# Fitting an antibody to a TfoX N-terminal domain

Let us begin with a phenylalanine. It sat on a loop of our target, a TfoX N-terminal domain-containing protein, its large ring flanked by a methionine and a pair of glycines. Facing it was the binder, an antibody Fv. Every structure and binding change here was predicted by computation, and none was checked by measurement.

The target: MPYTEATIQRIREILQQKGADFYEKAMFGGICFMVDDKMLCACKIDKDTKEDRLMCRLSPQASEEALKQDGITPMDFTGKSMKGYIYVEAAAFASTRDLNHWLQLCLDYNPLAKASKKAK

The starting binder: VH: EVQLVQSGAEVKKPGSSVKVSCKASGGSLRDYTDSWVRQAPGQGLEWMGVIFLFFDVANYAQKFQGRVTITADESTSTAYMELSSLRSEDTAVYYCARGHEKYYLYFLQYWGQGTLVTVSS VL: NFMLTQPHSVSESPGKTVTISCTRSSGSISSDYVQWYQQRPGSAPTTVIYEDNKRPSGVPDRFSGSIDSSSNSASLTISGLKTEDEADYYCQSQKPENLNLVFGGGTKLTVL

This is the structural model for those sequences.
Amino acid sequence: MPYTEATIQRIREILQQKGADFYEKAMFGGICFMVDDKMLCACKIDKDTKEDRLMCRLSPQASEEALKQDGITPMDFTGKSMKGYIYVEAAAFASTRDLNHWLQLCLDYNPLAKASKKAK
Amino acid sequence: EVQLVQSGAEVKKPGSSVKVSCKASGGSLRDYTDSWVRQAPGQGLEWMGVIFLFFDVANYAQKFQGRVTITADESTSTAYMELSSLRSEDTAVYYCARGHEKYYLYFLQYWGQGTLVTVSS
Amino acid sequence: NFMLTQPHSVSESPGKTVTISCTRSSGSISSDYVQWYQQRPGSAPTTVIYEDNKRPSGVPDRFSGSIDSSSNSASLTISGLKTEDEADYYCQSQKPENLNLVFGGGTKLTVL
Repeated sequence: MPYTEATIQRIREILQQKGADFYEKAMFGGICFMVDDKMLCACKIDKDTKEDRLMCRLSPQASEEALKQDGITPMDFTGKSMKGYIYVEAAAFASTRDLNHWLQLCLDYNPLAKASKKAK
Repeated sequence: EVQLVQSGAEVKKPGSSVKVSCKASGGSLRDYTDSWVRQAPGQGLEWMGVIFLFFDVANYAQKFQGRVTITADESTSTAYMELSSLRSEDTAVYYCARGHEKYYLYFLQYWGQGTLVTVSS
Repeated sequence: NFMLTQPHSVSESPGKTVTISCTRSSGSISSDYVQWYQQRPGSAPTTVIYEDNKRPSGVPDRFSGSIDSSSNSASLTISGLKTEDEADYYCQSQKPENLNLVFGGGTKLTVL
């Protein structure tokens, strides 16, 4: 499985509790959660650790602050960090409180983010 | 069920450029990676670069950095690879290949038929 | 960056089993998934193994993939060899967190 079903269910429940209007899309070797046709976050199993890893889209300011924490790394497809995108290792979202925190940061930024897909 | 159809063979002079097209049927270009791989006569496969429109990311192999440009036109479902400053060693079959969106797009499930580019003086 | 090294050629008789190796020069072979492609003369490559050991629909179960961390290598194993298996075979991987794909040099399989 490219992700743990239990982790996907945890994300669903928190987003539902927060009243987010989201849909899911299989992408990036995992599940991508979309709000307003913009990427909110995604989840995939890390091949090295065998644990789920969260990809979060945050404001530049929130991502800079998050990167100071253990278990948070910049997302880097080209050898350069992608502004506002971070990886969150499983230990950093193990508790419901921690997962809730990351998802709220994603939701805070989402209205300001430009669409992950071009053209509407 | 995704089909990739490439533009026809080309003969080019050293120092010129070539632009090969790759039209996709099925799926959105934005949900896949489109990689370009070449194969010189009697040689192996060589990755050149990729575009992934979802993140507006293009990445090129170091060997081709500065000479290759990969682009896409969503309205026509077509990706393009342009290689400049052609040399005789650029003679090869050029393939476009698409990474499957479910698997983080790191294997090339769908391949175009290939485009022979011959560079001769 | 790393390289993937394959034997230049292998051969075996119909009905037998052959294994093609793919050795990673630096970093762990387990760091990302390994794919295997088959290429017949004059044709585009096709995938026979993805994600180390999985087969796409339509690929016979006599094709299998494996990883050996102790030798830092991947292997493609083809059992019950048929003459139509004669082709070039390429392994492929990528660095974690990176879209940069790396191909092995290729192995010519002869079935005699």

I will mark heavy-chain residues H: and light-chain residues L:, numbered sequentially along each chain, and leave target residues unprefixed. Our phenylalanine was F28, and at the start H:F52, H:F54 and H:F55 surrounded it. Each variant was built on the current lead, the best design up to that point, and compared with it.

## H:Y103→G

Against the target, H:Y103→G made for a better predicted binder. This CDR-H3 tyrosine had only grazed G29, whereas glycine formed backbone hydrogen bonds with both F28 and G29. H:L105 also settled against F77, and L:L99 against T78. Shedding the side chain probably let the two loops approach more closely. This became the current lead.

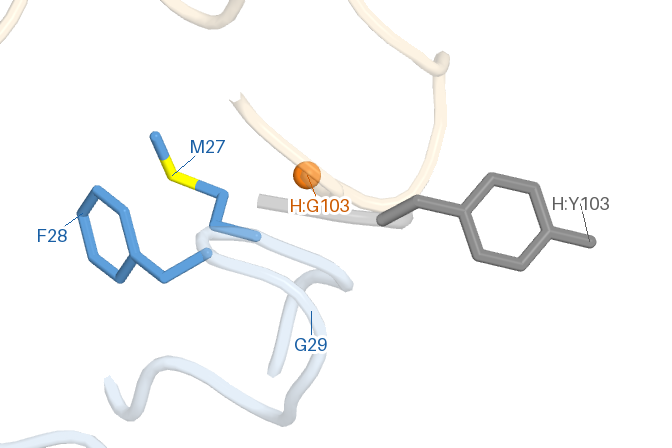
H:Y103→G beside M27, F28 and G29, with the old side chain gray, the new residue orange and the target blue. Here and below, any dashes link polar atoms that lie close in one sampled model; the text follows the consensus of the predictions, so the two can differ.

## H:G103→I

In the H:G103→I variant, the binder's modelled hold on the target was weaker. Isoleucine kept the backbone bond to G29 but lost the one to F28, and H:F52 came away from F28 too. A branched side chain may have restricted a backbone that needed freedom. Glycine stayed.

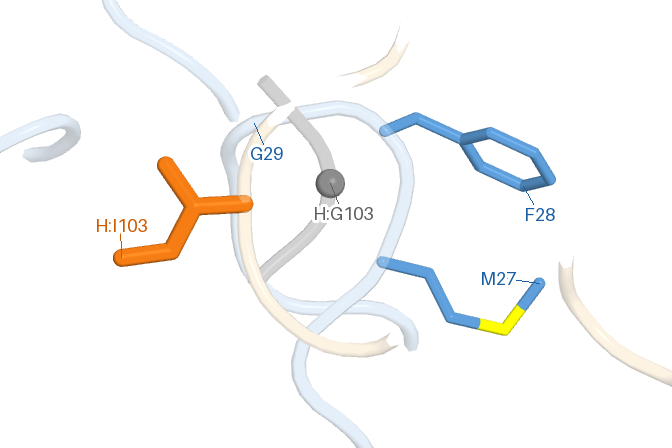
H:G103→I beside M27, F28 and G29.

## H:F54→M/H:K102→W

Once H:F54→M/H:K102→W was introduced, predicted binding became far weaker. H:F54, in CDR-H2, had rested on M27, F28 and M39, and H:K102, in CDR-H3, on A26. The variant could not be placed reliably on the target, so there were no new contacts to interpret, and this pair alone could not tell us which swap did the harm. Neither was kept.

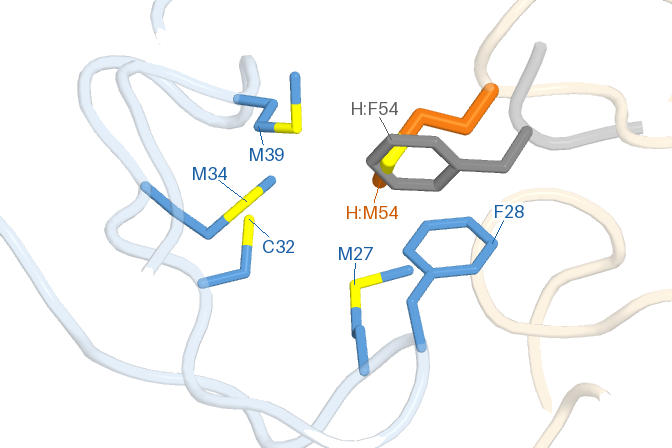
H:F54→M with M27, F28, C32, M34 and M39.

## L:N98→R

The swap L:N98→R made for a better binder in the predictions. The CDR-L3 asparagine had merely brushed F77, T78 and G79. Arginine, longer and positively charged, reached D76 and formed a salt bridge, a likely source of the gain. Bridges from L:D52 to K47 and from L:E97 to R53, present at the start, also reappeared. The arginine was carried forward.

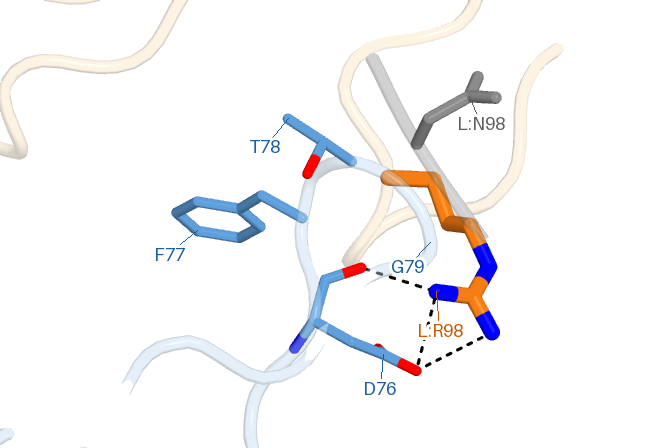
L:N98→R alongside D76, F77, T78 and G79.

## L:D32→E/L:E97→R

In the L:D32→E/L:E97→R variant, the computed hold on the target was stronger. At L:32, in CDR-L1, either acid only skimmed K47. In CDR-L3, the charge reversal traded a salt bridge with R53 for bridges with D46 and E89. Those apparently outweighed both the like charge of nearby R53 and the loss of the backbone bond between H:G103 and F28, although the swaps were not separated here. Both entered the current lead.

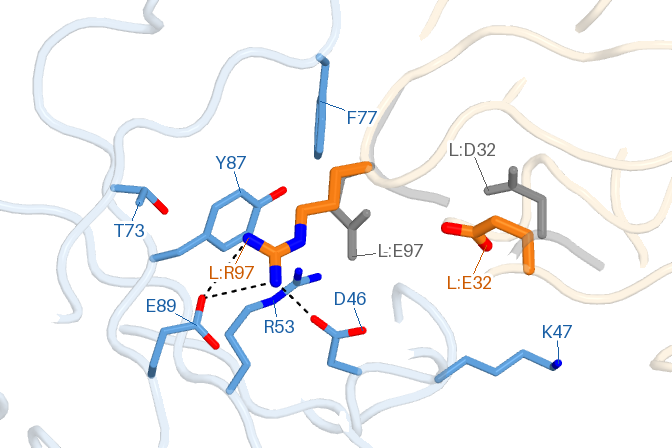
L:D32→E/L:E97→R with target residues including D46, K47, R53 and E89.

## H:Y104→D/H:Y106→N

Once H:Y104→D/H:Y106→N was introduced, the antibody was predicted to bind more tightly. In CDR-H3, H:Y104 had lain against F28 and G29, and the aspartate instead paired with K44. H:K102 and H:G103 also gained backbone bonds to G29. Neither residue at H:106 made lasting contact. The new charge pair offered a plausible explanation, but the swaps came together, and both were kept.

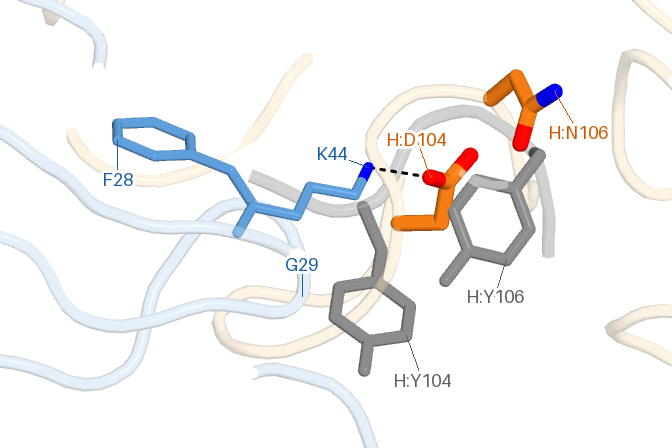
H:Y104→D/H:Y106→N with F28, G29 and K44.

## H:F52→L

Against the target, H:F52→L made for a worse predicted binder. The CDR-H2 ring had pressed against F28, which leucine scarcely reached. CDR-H3 shifted as well, losing its backbone bonds to G29 while H:K102 bonded to F28. Leucine was still hydrophobic, so the ring's size and flat face probably mattered. The current lead stood.

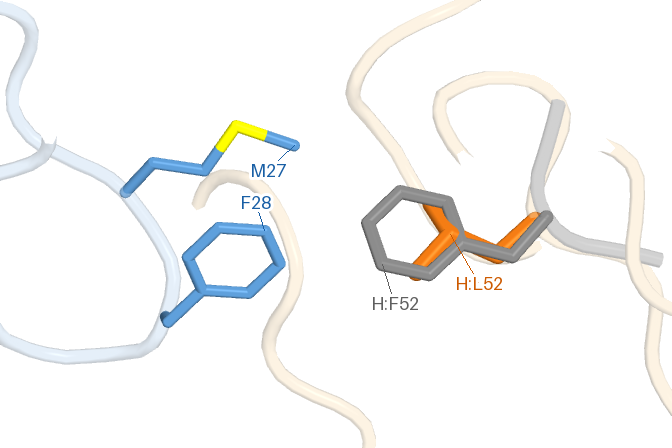
H:F52→L beside M27 and F28.

## H:F55→I/H:V57→D

In the H:F55→I/H:V57→D variant, the modelled grip was far weaker. Consider what H:F55 had touched from its place in CDR-H2: F28, M39, M75, F77, M82 and Y85. Isoleucine retained only F77 and Y85. At H:57, valine's contact with M82 gave way to aspartate against T78 and K83, and CDR-H3 lost its bonds to G29. An underfilled hydrophobic pocket seemed likely, though the added charge could also have hurt. Both swaps were dropped.

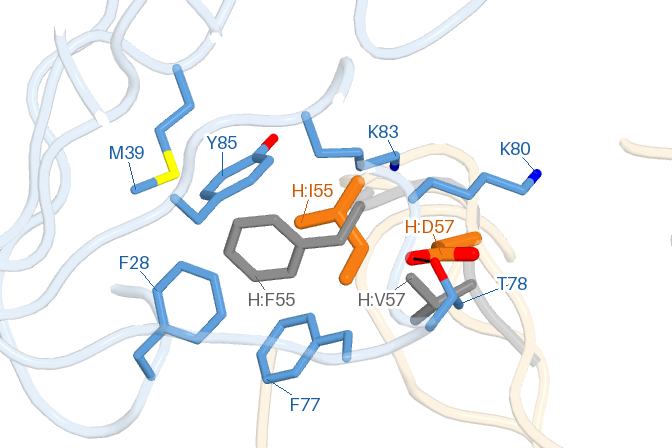
H:F55→I/H:V57→D with target residues including F28, M39, F77, T78, K83 and Y85.

## H:F52→M/H:G103→E

With H:F52→M/H:G103→E in place, the antibody became a weaker binder by prediction. Methionine preserved the contact with F28 and added F77, while glutamate kept the backbone bond to G29. Those contacts explained little, although H:F55 did lose touch with F28. Giving up either the ring or glycine's flexibility might have been the cost, and neither swap went forward.

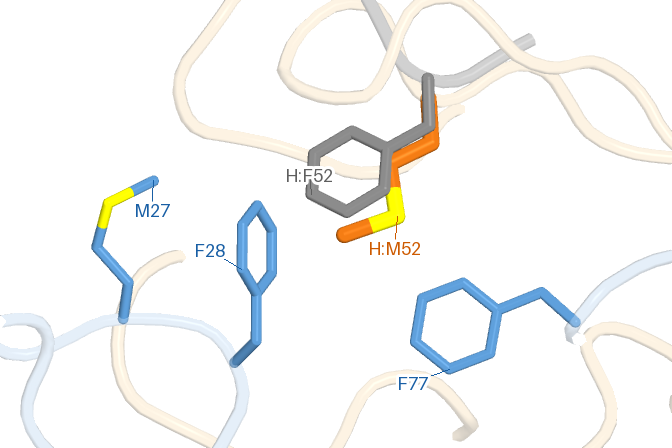
H:F52→M with M27, F28 and F77.

## L:E32→D

The swap L:E32→D made for an essentially unchanged binder in the computation. Both acids made a backbone hydrogen bond with K47, and a new contact between L:S31 and D48 brought no evident benefit. Because this undid half of L:D32→E/L:E97→R at little cost, it pointed to the arginine as the source of that earlier gain. The current lead kept glutamate.

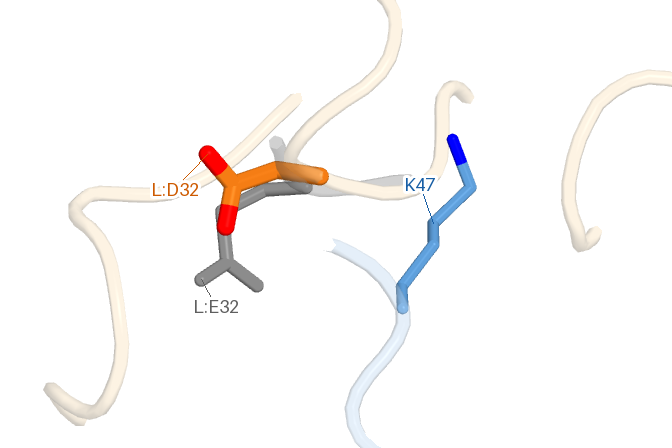
L:E32→D beside K47.

## H:F54→Y

In the H:F54→Y variant, the expected hold on the target was weaker. Phenylalanine had nestled among M27, F28, M34 and M39. Tyrosine lost M34 and picked up S116, while H:D31 stopped leaning on M27. The added polar hydroxyl perhaps suited this methionine-rich patch poorly, nudging the ring aside. Phenylalanine remained.

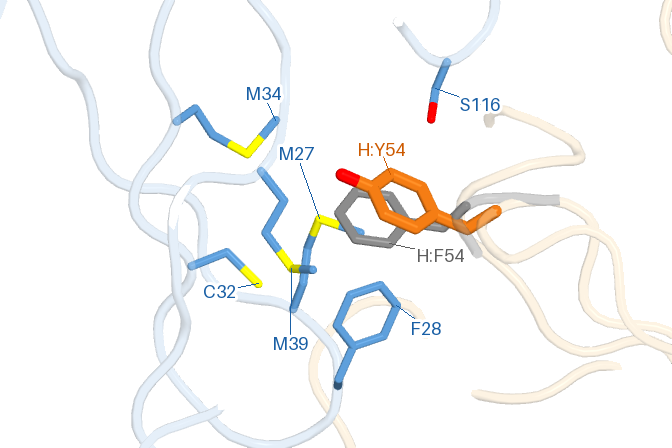
H:F54→Y with M27, F28, C32, M34, M39 and S116.

## H:R30→Q

Once H:R30→Q was introduced, modelled binding became weaker. The CDR-H1 arginine had lain against S116, near the target's C-terminus, whereas glutamine made only glancing contact with S116, K117 and K118. No salt bridge was involved, so arginine's reach may have been what counted. The swap was set aside.

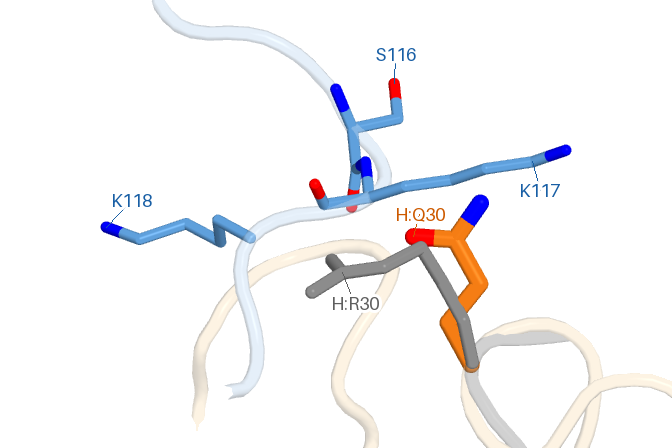
H:R30→Q near S116, K117 and K118.

## H:G103→Y/H:L105→P

Against the target, H:G103→Y/H:L105→P made for a poorer predicted binder. Tyrosine kept the backbone bond to G29, but where leucine had spanned F28 and F77, proline touched only F28. Lost packing, added bulk and a stiffer CDR-H3 could each have contributed. The current lead was unchanged.

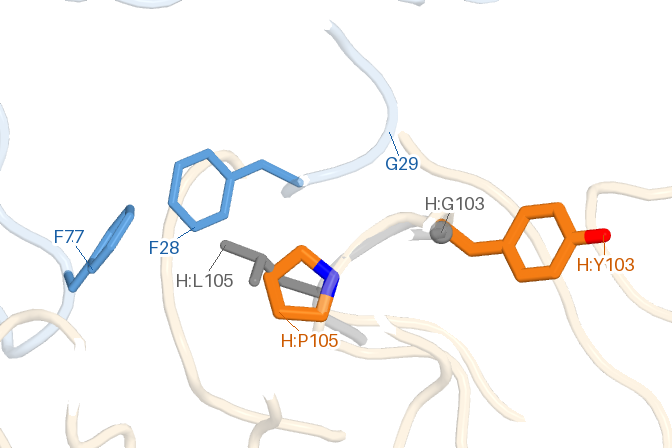
H:G103→Y/H:L105→P with F28, G29 and F77.

## L:R98→W

In the L:R98→W variant, the computed hold was far weaker. Arginine had gripped D76 through both a salt bridge and a hydrogen bond to its backbone, while lying along D76, F77 and G79. Tryptophan simply rested on T78 and G79, and the CDR-H3 bonds to G29 disappeared too. Aromatic bulk was apparently no substitute for a well-placed charge. Arginine stayed.

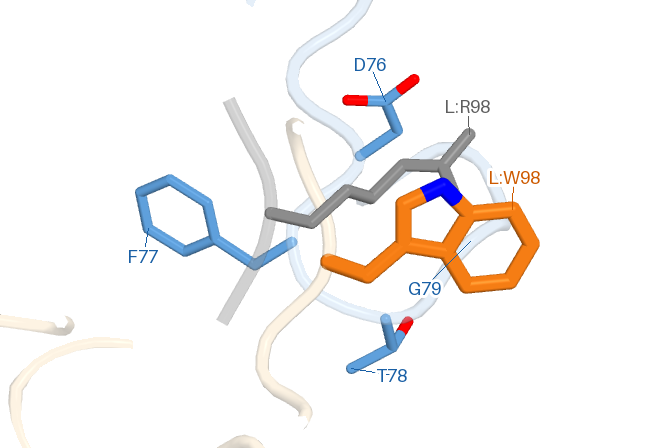
L:R98→W alongside D76, F77, T78 and G79.

## H:F54→M

Once H:F54→M was introduced alone, the antibody became a far weaker predicted binder. Methionine held on to M27 and F28 but lost M34 and M39, suggesting that a flexible chain could not fill the ring's space. This swap could therefore have accounted for the earlier loss with H:K102→W, whose own effect remained unknown. It was not kept.

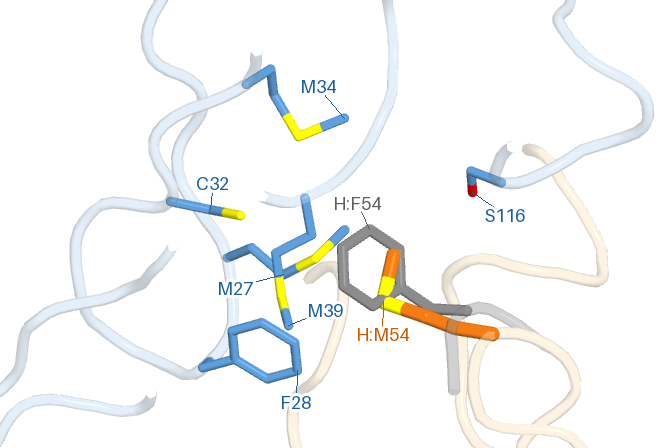
H:F54→M with M27, F28, C32, M34, M39 and S116.

## The swaps carried forward

The best design overall carried H:Y103→G/H:Y104→D/H:Y106→N and L:D32→E/L:E97→R/L:N98→R. It was predicted to bind far better than the start, and its interface was modelled with confidence.

Its sequence: VH: EVQLVQSGAEVKKPGSSVKVSCKASGGSLRDYTDSWVRQAPGQGLEWMGVIFLFFDVANYAQKFQGRVTITADESTSTAYMELSSLRSEDTAVYYCARGHEKGDLNFLQYWGQGTLVTVSS VL: NFMLTQPHSVSESPGKTVTISCTRSSGSISSEYVQWYQQRPGSAPTTVIYEDNKRPSGVPDRFSGSIDSSSNSASLTISGLKTEDEADYYCQSQKPRRLNLVFGGGTKLTVL

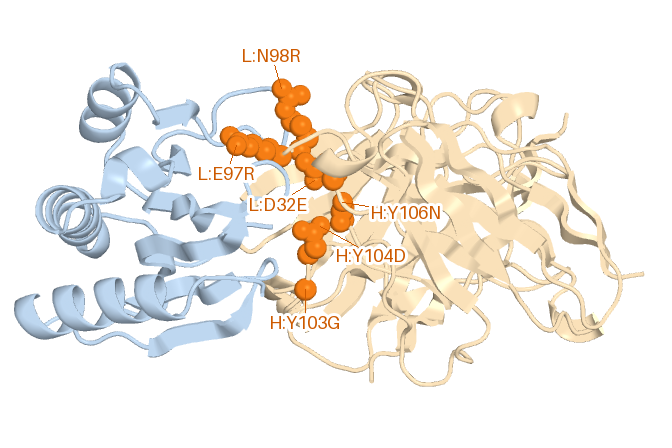
The whole final complex, with the target pale blue, the binder pale orange and side chains that differ from the start as orange spheres.

So what did this target want? Around F28, the predictions favored phenylalanines: H:F52 against the ring itself, H:F54 among M27, M34 and M39, and probably H:F55 reaching toward F77 and Y85, though that position was changed only in a pair. Beside G29, they favored glycine at H:103, where the loops met backbone to backbone.

Around that core, they favored arginine at L:98 for D76, at L:97 for D46 and E89, and at H:30 for its reach to S116. Aspartate at H:104, facing K44, and leucine at H:105 had support only from paired swaps, while either acid served at L:32. What the predictions argued against was shrinking the core rings, adding a hydroxyl at H:54, crowding H:103, or trading the charge at L:98 for aromatic bulk.